User: The target is a putative pyridoxine/pyridoxamine 5'-phosphate oxidase from Ferrimicrobium.

Target sequence: MASPPTIDFLDTHHHAVLGTYRKDRSIQLSPVLAVRLTPNTIGISSRETAIKTKNLRNNPAAFVCVFPDTFFGDWIQVDGVASVHSLPEAMEELIQYYRLAAGEHDDWEGYRTSMIAERRVLIEITTTRIGPSISG

Starting minibinder: MTENEIKDELEDLIARLILAMKAFQEEAEPLADSLGDKELKEFIKEDFIKIFQGVWKIAEEVEK

Predicted structure:
């Protein structure tokens, strides 16, 4: 179960739809860029004020559907449990997220200032299930 | 509606569009095969990639 092929998919494909649950149990969907932080954790950058962030603080159950950059072909769904990490503690994770999603930033000091001003958070999703279980 | 609420509604609409595009692609491709329509298959395959890329650009603008 260590390092299943479907989770390595996030090393090169980041376009995803995040599902979170509202208090009334209806689903809220968001387009996100997802990166693999560790073999079994996904990182997503968000704002403290976003509905997806508030939903995950109330109910940490989440799912993420990750699509290939070309749209066609295999895609995966990952189910997991979210933990929302706020500033200042999240700063280094937000930097790691940026590097994995976009590479080196031209101005890391400016980036840090922006993260504070935007009240960014790092949503960390620990995977509990990778499905569908049909292998490609 | 507040700015954050508007952004969240736009994100939900965009995400649902992405999922609908995927469902359409998966359902339409075998139907195009049944018709033997090679042009329709190429459109589903090649032009949808461009549409998908455009939808993600909209999502990026909303998040800013």
């Amino acid at each position: 179960m260590a390092s299943p092929p479907t989770i390595d998919f996030l090393d090169t494909h980041h376009h995803a739809v995040l599902g979170t649950y509202r208090k009334d149990r209806s689903i809220q969907l968001s387009p996100v860029l997802a990166v693999r932080l560790t073999p079994n954790t996904i990182g997503i950058s968000s704002r403290e004020t976003a509905i997806k962030t508030k939903n995950l603080r109330n109910n940490p159950a989440a799912f993420v559907c990750v699509f290939p950059d070309t749209f066609f072909g295999d895609w995966i769904q990952v189910d997991g449990v979210a933990s929302v990490h706020s500033l200042p503690e999240a700063m280094e994770e937000l930097i790691q997220y940026y590097r994995l999603a976009a590479g080196e930033h031209d101005d890391w000091e400016g980036y840090r200032t922006s993260m504070i001003a935007e009240r960014r958070v790092l949503i960390e999703i620990t995977t509990t299930r990778i499905g569908p279980s049909i292998s490609g | 509606m507040t700015e954050n609420e508007i952004k969240d509604e736009l994100e939900d609409l965009i995400a649902r569009l992405i999922l609908a595009m995927k469902a359409f692609q998966e359902e339409a491709e075998p139907l195009a095969d049944s018709l033997g329509d090679k042009e329709l298959k190429e459109f589903i395959k090649e032009d949808f990639i461009k549409i998908f890329q455009g939808v993600w650009k909209i999502a990026e603008e909303v998040e800013k």

All structures and binding outcomes here are predictions, with no experimental measurements behind them.

In the first round, how should the binder's K22R variant rank against the starting sequence?

Reply: Level with it in predicted binding. In helix 1, K22 rests against target F67, F71 and W75 and hydrogen-bonds to the F71 backbone. Arginine adds a bond to the target's G73 backbone but gives up F67, apparently an even trade. The start remains the parent sequence.

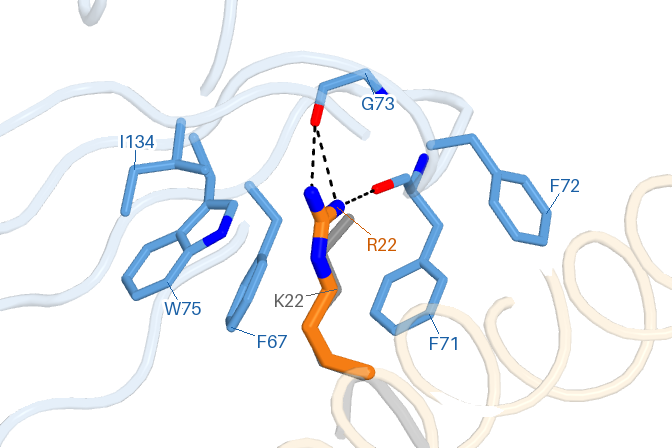
K22R near target F67, F71, G73 and W75, with the old side chain gray, the new one orange and target residues blue. The close-ups each come from a single predicted structure, whose polar contacts are dashed; the discussion ignores those that don't recur across predictions.

User: Would E11D with A15I bind better or worse than the parent sequence?

Reply: Worse, by prediction. In the parent's helix 1, E11 touches target P31 and forms a salt bridge with K52, while A15 sits against target V17, L29 and S30. The variant cannot be placed reliably, so its contacts are unknown. A shortened acid or added bulk could each be responsible. Neither substitution is kept.

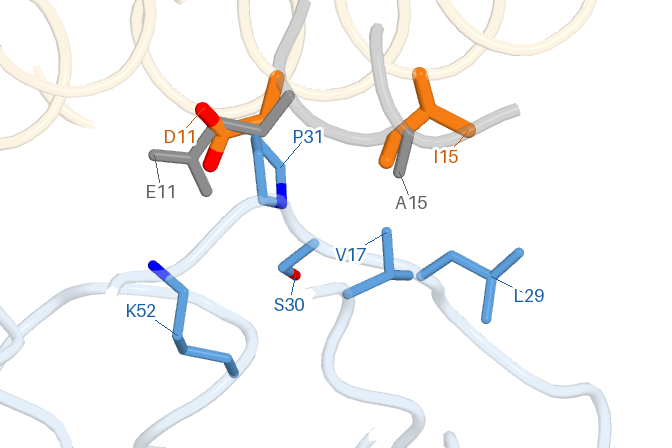
E11D and A15I with target V17, L29, S30, P31 and K52.

User: Any binding penalty from F52W?

Reply: None; it's a predicted bonus. In helix 2, F52 touches target F71, whereas tryptophan reaches both F67 and F71. The larger ring probably covers this aromatic patch more fully, outweighing some packing lost elsewhere. F52W joins the parent sequence.

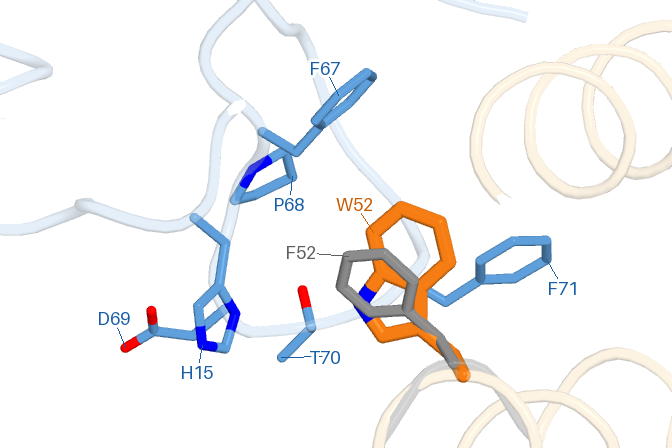
F52W beside target F67, P68, T70 and F71.

User: What's the effect of A15V on binding?

Reply: Negative, and strongly so in the prediction. Valine keeps target L29 and S30 but exchanges V17 for P31. Nearby in helix 1, binder D12 and R16 lose their hold on target L29, suggesting that a branched side chain displaces the helix where alanine fits closely. A15 stays.

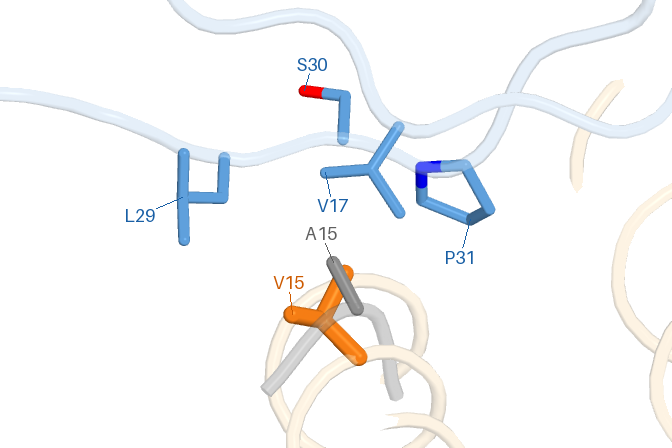
A15V among target V17, L29, S30 and P31.

User: Where should E11F rank against the parent sequence?

Reply: Below it in predicted binding. Phenylalanine preserves packing against target P31, but cannot make glutamate's hydrogen bond to target S30 or its salt bridge to K52. This site seems to need polar pairing as well as packing, so E11 stays.

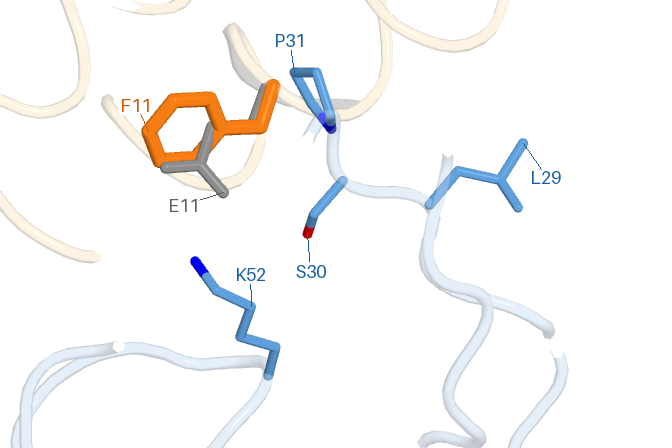
E11F near target S30, P31 and K52.

User: Would D12A bind better or worse?

Reply: Neither; modelled binding is about the same. D12 in helix 1 pairs with target R22 and bonds to the L29 backbone, while alanine only grazes target Q28 and L29. Those bonds may be dispensable, or offset by new ones from binder N4 to target T49. The parent sequence is unchanged.

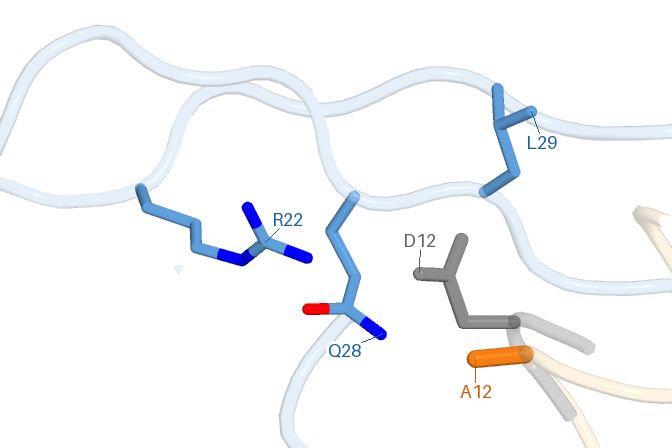
D12A beside target R22, Q28 and L29.

User: Does K22A carry a binding penalty?

Reply: None is predicted, and no bonus either. Alanine still touches target F67, but loses W75 and the bonds to the F71 and G73 backbones. Together with K22R, this suggests that the position contributes less than its contacts imply. K22 stays.

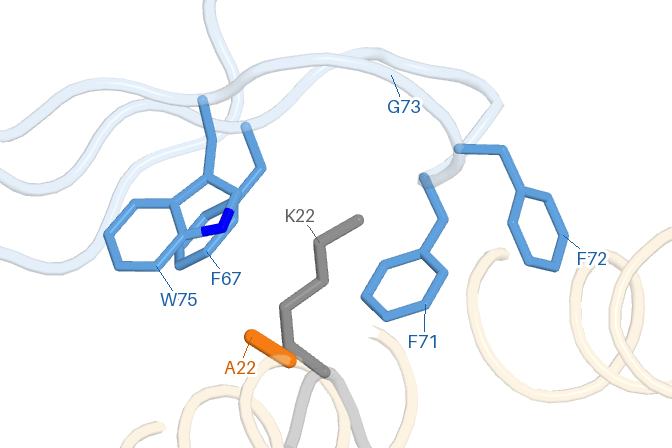
K22A with target F67, F71, G73 and W75.

User: How does D8H affect binding?

Reply: Negatively, as modelled. D8 in helix 1 lies against target I51 and hydrogen-bonds to its backbone. Histidine touches target I51 and Q28 but lacks that bond, so the compact acid may be better shaped to engage the backbone. D8 is retained.

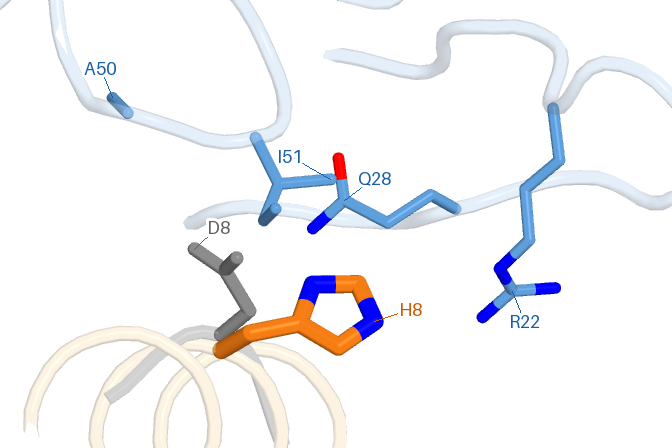
D8H near target Q28, A50 and I51.

User: How does K64T rank against the parent sequence?

Reply: Level in expected binding. Neither lysine nor threonine makes a lasting target contact from the binder's C-terminal tail, which probably explains the indifference despite some rearranged polar contacts elsewhere. The substitution is not carried forward.

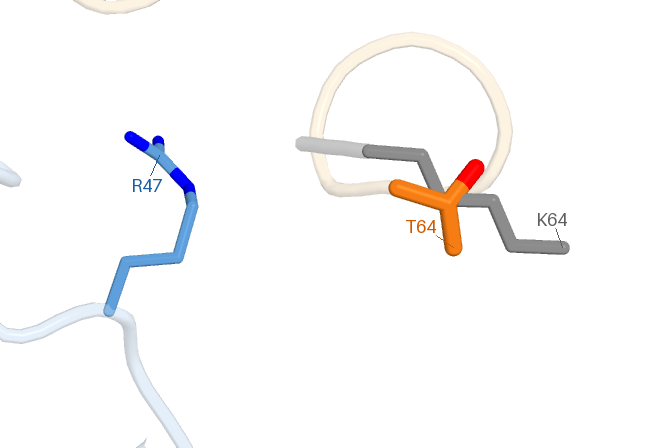
K64T with target R47.

User: Is M21Q a better or worse binder than the parent sequence?

Reply: Worse, the prediction says. Both side chains reach target F71 from helix 1, so the contacts alone don't explain it. Possibly nonpolar methionine suits the aromatic ring better than an amide, which is costly to remove from water. M21 stays.

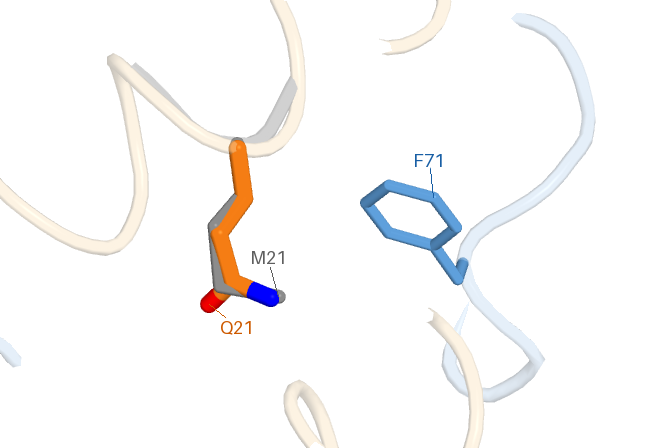
M21Q beside target F71.

User: Any binding penalty from A15M together with K22S?

Reply: Yes, a predicted penalty. Methionine keeps alanine's partners and adds target P31, but binder D8, E11 and D12 lose hydrogen bonds. Serine gives up lysine's contacts and just brushes target F71. Earlier rounds make crowding at position 15 the likelier cause, though this pair cannot establish it. Both are set aside.

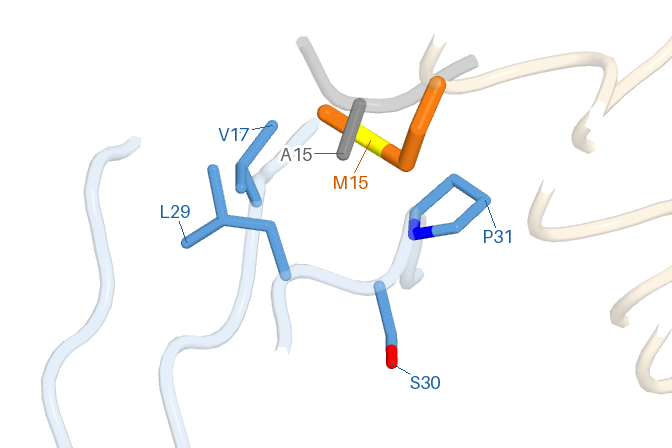
A15M among target V17, L29, S30 and P31.

User: What's the effect of K7H plus I44F on binding?

Reply: Negative in the model. In helix 1, histidine removes K7's positive charge from beside target R47 but finds no stable partner. In helix 2, I44 packs against target F72, which phenylalanine only skims. Lost packing may outweigh any relief from repulsion, but the effects aren't separated. Neither is kept.

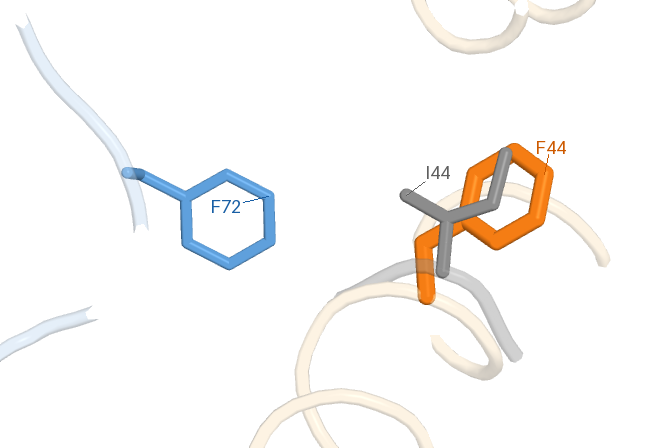
I44F beside target F72.

User: How should R16M rank against the parent sequence?

Reply: Far below it in predicted binding. R16 in helix 1 lies against target L29, whereas methionine has no persistent target contact. Binder E11 also loses its bond to target S30. Arginine may help seat this stretch of helix, though these changes hardly explain so large a drop. R16 stays.

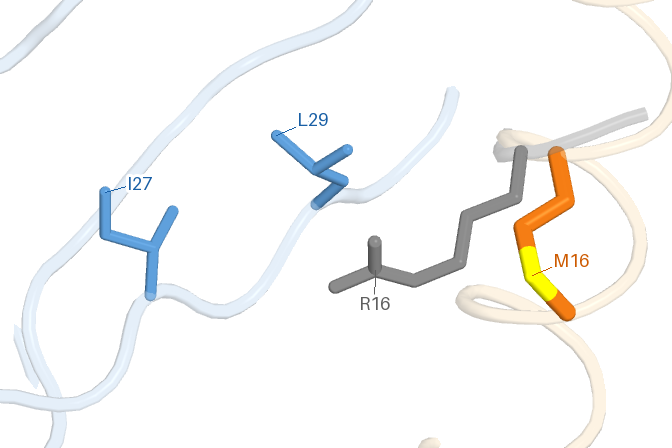
R16M near target I27 and L29.

User: Would I49T bind better or worse?

Reply: Far better, by prediction. In helix 2, isoleucine touches target F72; threonine instead meets T70 and hydrogen-bonds to the F71 backbone. Binder W52 also gains a bond to the target's P68 backbone, and binder F24 reaches target F71. A small hydroxyl-bearing side chain plausibly lets this loop settle closer while satisfying its backbone. I49T enters the parent sequence.

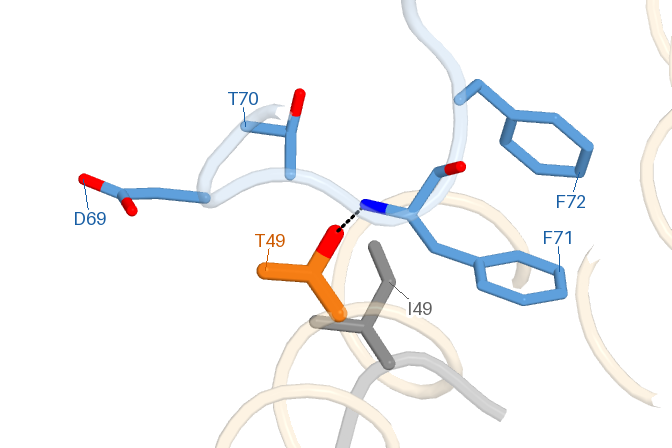
I49T with target D69, T70, F71 and F72.

User: Is there a binding penalty from W56M with A59R?

Reply: Yes, a large predicted one. In the parent's helix 2, W56 spans target H15, A16, P31 and F67, and A59 sits against target P31. No dependable bound arrangement emerges for the variant. Removing the broad ring, crowding the alanine site, or both could be responsible. Both are dropped.

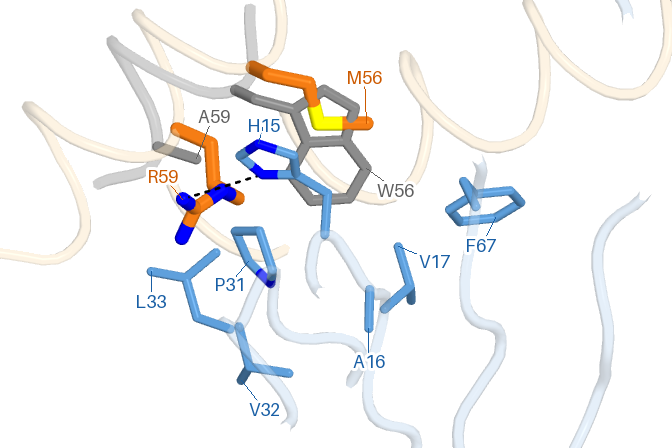
W56M and A59R near target H15, A16, P31 and F67.

User: What do I18W and I44M together do to binding?

Reply: Negative, with a large computed loss. I18 in helix 1 contacts target V17 and F67; tryptophan adds H15 and A16, while binder W56 loses target A16. M44 touches target F72 as isoleucine does. Competition between the tryptophans is plausible, but a cost from I44M cannot be excluded. The parent sequence stands.

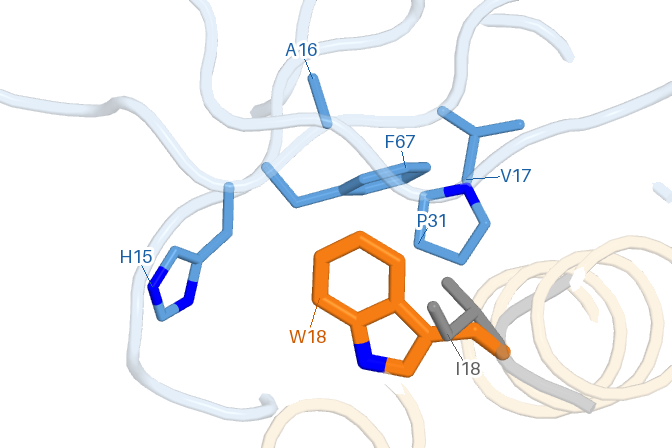
I18W among target H15, A16, V17 and F67.

User: Where does D12Y with F48G rank?

Reply: Above the parent sequence in predicted binding. Tyrosine replaces aspartate's bond to the target L29 backbone with packing against that residue. In helix 2, glycine leaves little of F48's contact with target F71. Binder Q25 gains a bond to the target F71 backbone, and binder E26 and A28 reach target G136 and F72, respectively, while binder A15, M21 and W56 lose some packing. Removing the ring may let the target loop resettle, but neither substitution is tested alone. Both are carried forward.

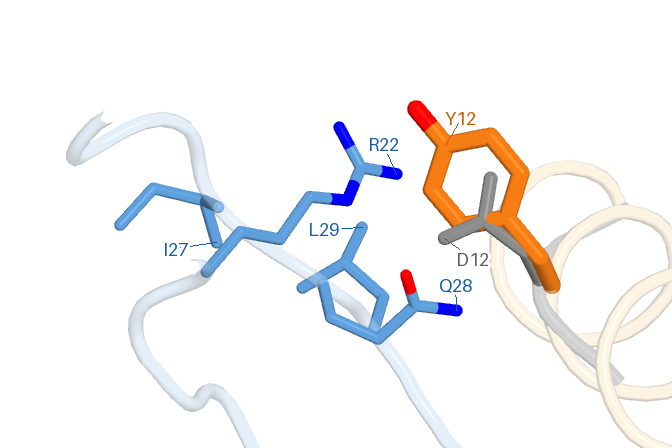
D12Y beside target R22, I27, Q28 and L29.

User: Would E63D bind better or worse than that parent sequence?

Reply: Neither; about the same is expected. At the end of helix 2, either acid forms salt bridges with target R47, K52 and R120, and the variant adds a backbone hydrogen bond to R120. Charge may matter more than reach here. E63 stays.

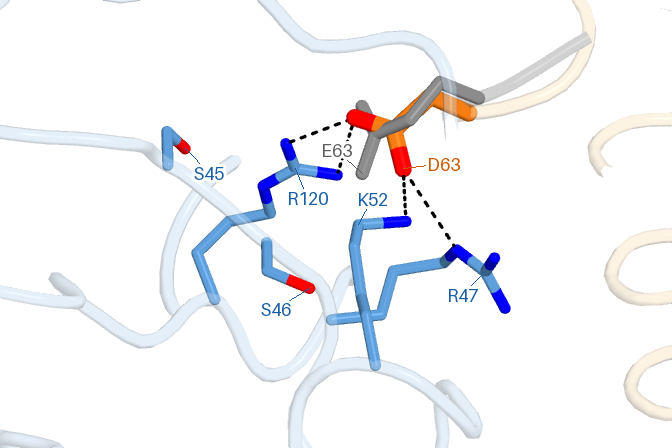
E63D with target R47, K52 and R120.

User: Any binding penalty from the binder substitution T49H?

Reply: Yes, a penalty is predicted. Histidine still touches target T70 but loses threonine's bond to the F71 backbone. Isoleucine lacks that bond too, supporting the inference that it underlies threonine's advantage. Binder T49 stays.

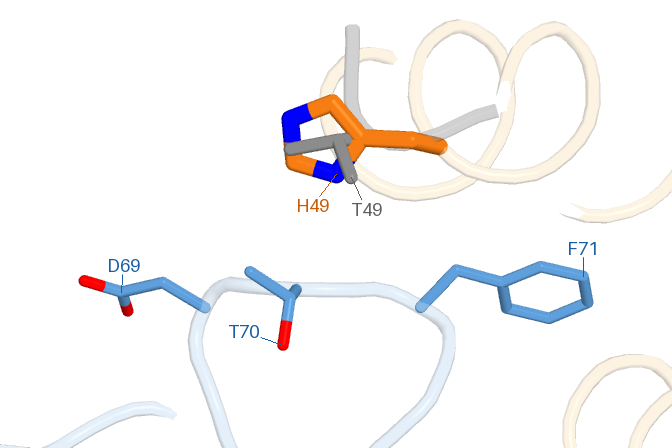
T49H near target D69, T70 and F71.

User: Which design ranks best overall?

Reply: The one carrying D12Y, F48G, I49T and F52W. It is predicted to bind far better than the start, with a confidently modelled interface.

Final sequence: MTENEIKDELEYLIARLILAMKAFQEEAEPLADSLGDKELKEFIKEDGTKIWQGVWKIAEEVEK

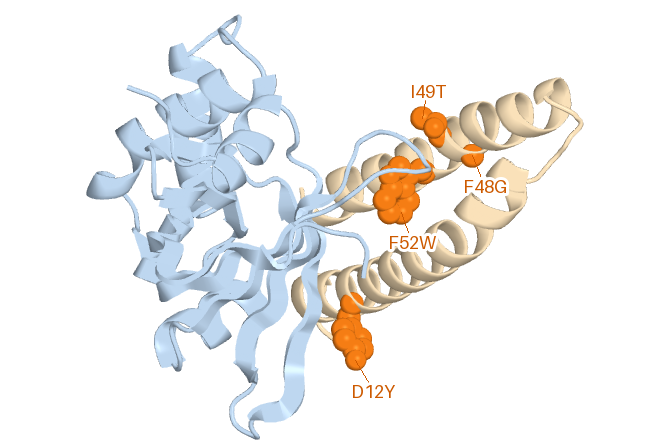
The whole final complex, with the target pale blue, the binder pale orange and side chains that differ from the start as orange spheres.

User: What does this target want from a binder?

Reply: The predictions favor aromatic packing combined with backbone hydrogen bonds along target F67 to F72. Tryptophan at binder 52 and threonine at 49 have the clearest support. Y12 with G48 is favored as a pair.

Against target V17 and L29 to P31, they favor a small alanine at binder 15. Keeping binder I18, W56 and A59 around that surface, and I44 against target F72, also looks prudent, though that evidence comes from paired substitutions. Acids suit binder 8, by the target's I51 backbone, and 11 and 63, by its basic patch around R47 and K52. Binder R16 and M21 outrank their tested replacements, although neither has a steady contact in the final model.

Binder positions 22 and 64 tolerate the single substitutions tried. The predictions argue against enlarging position 15, probably against extra bulk at 18, and against giving up the polar bonds at 8, 11 or 49 for packing alone.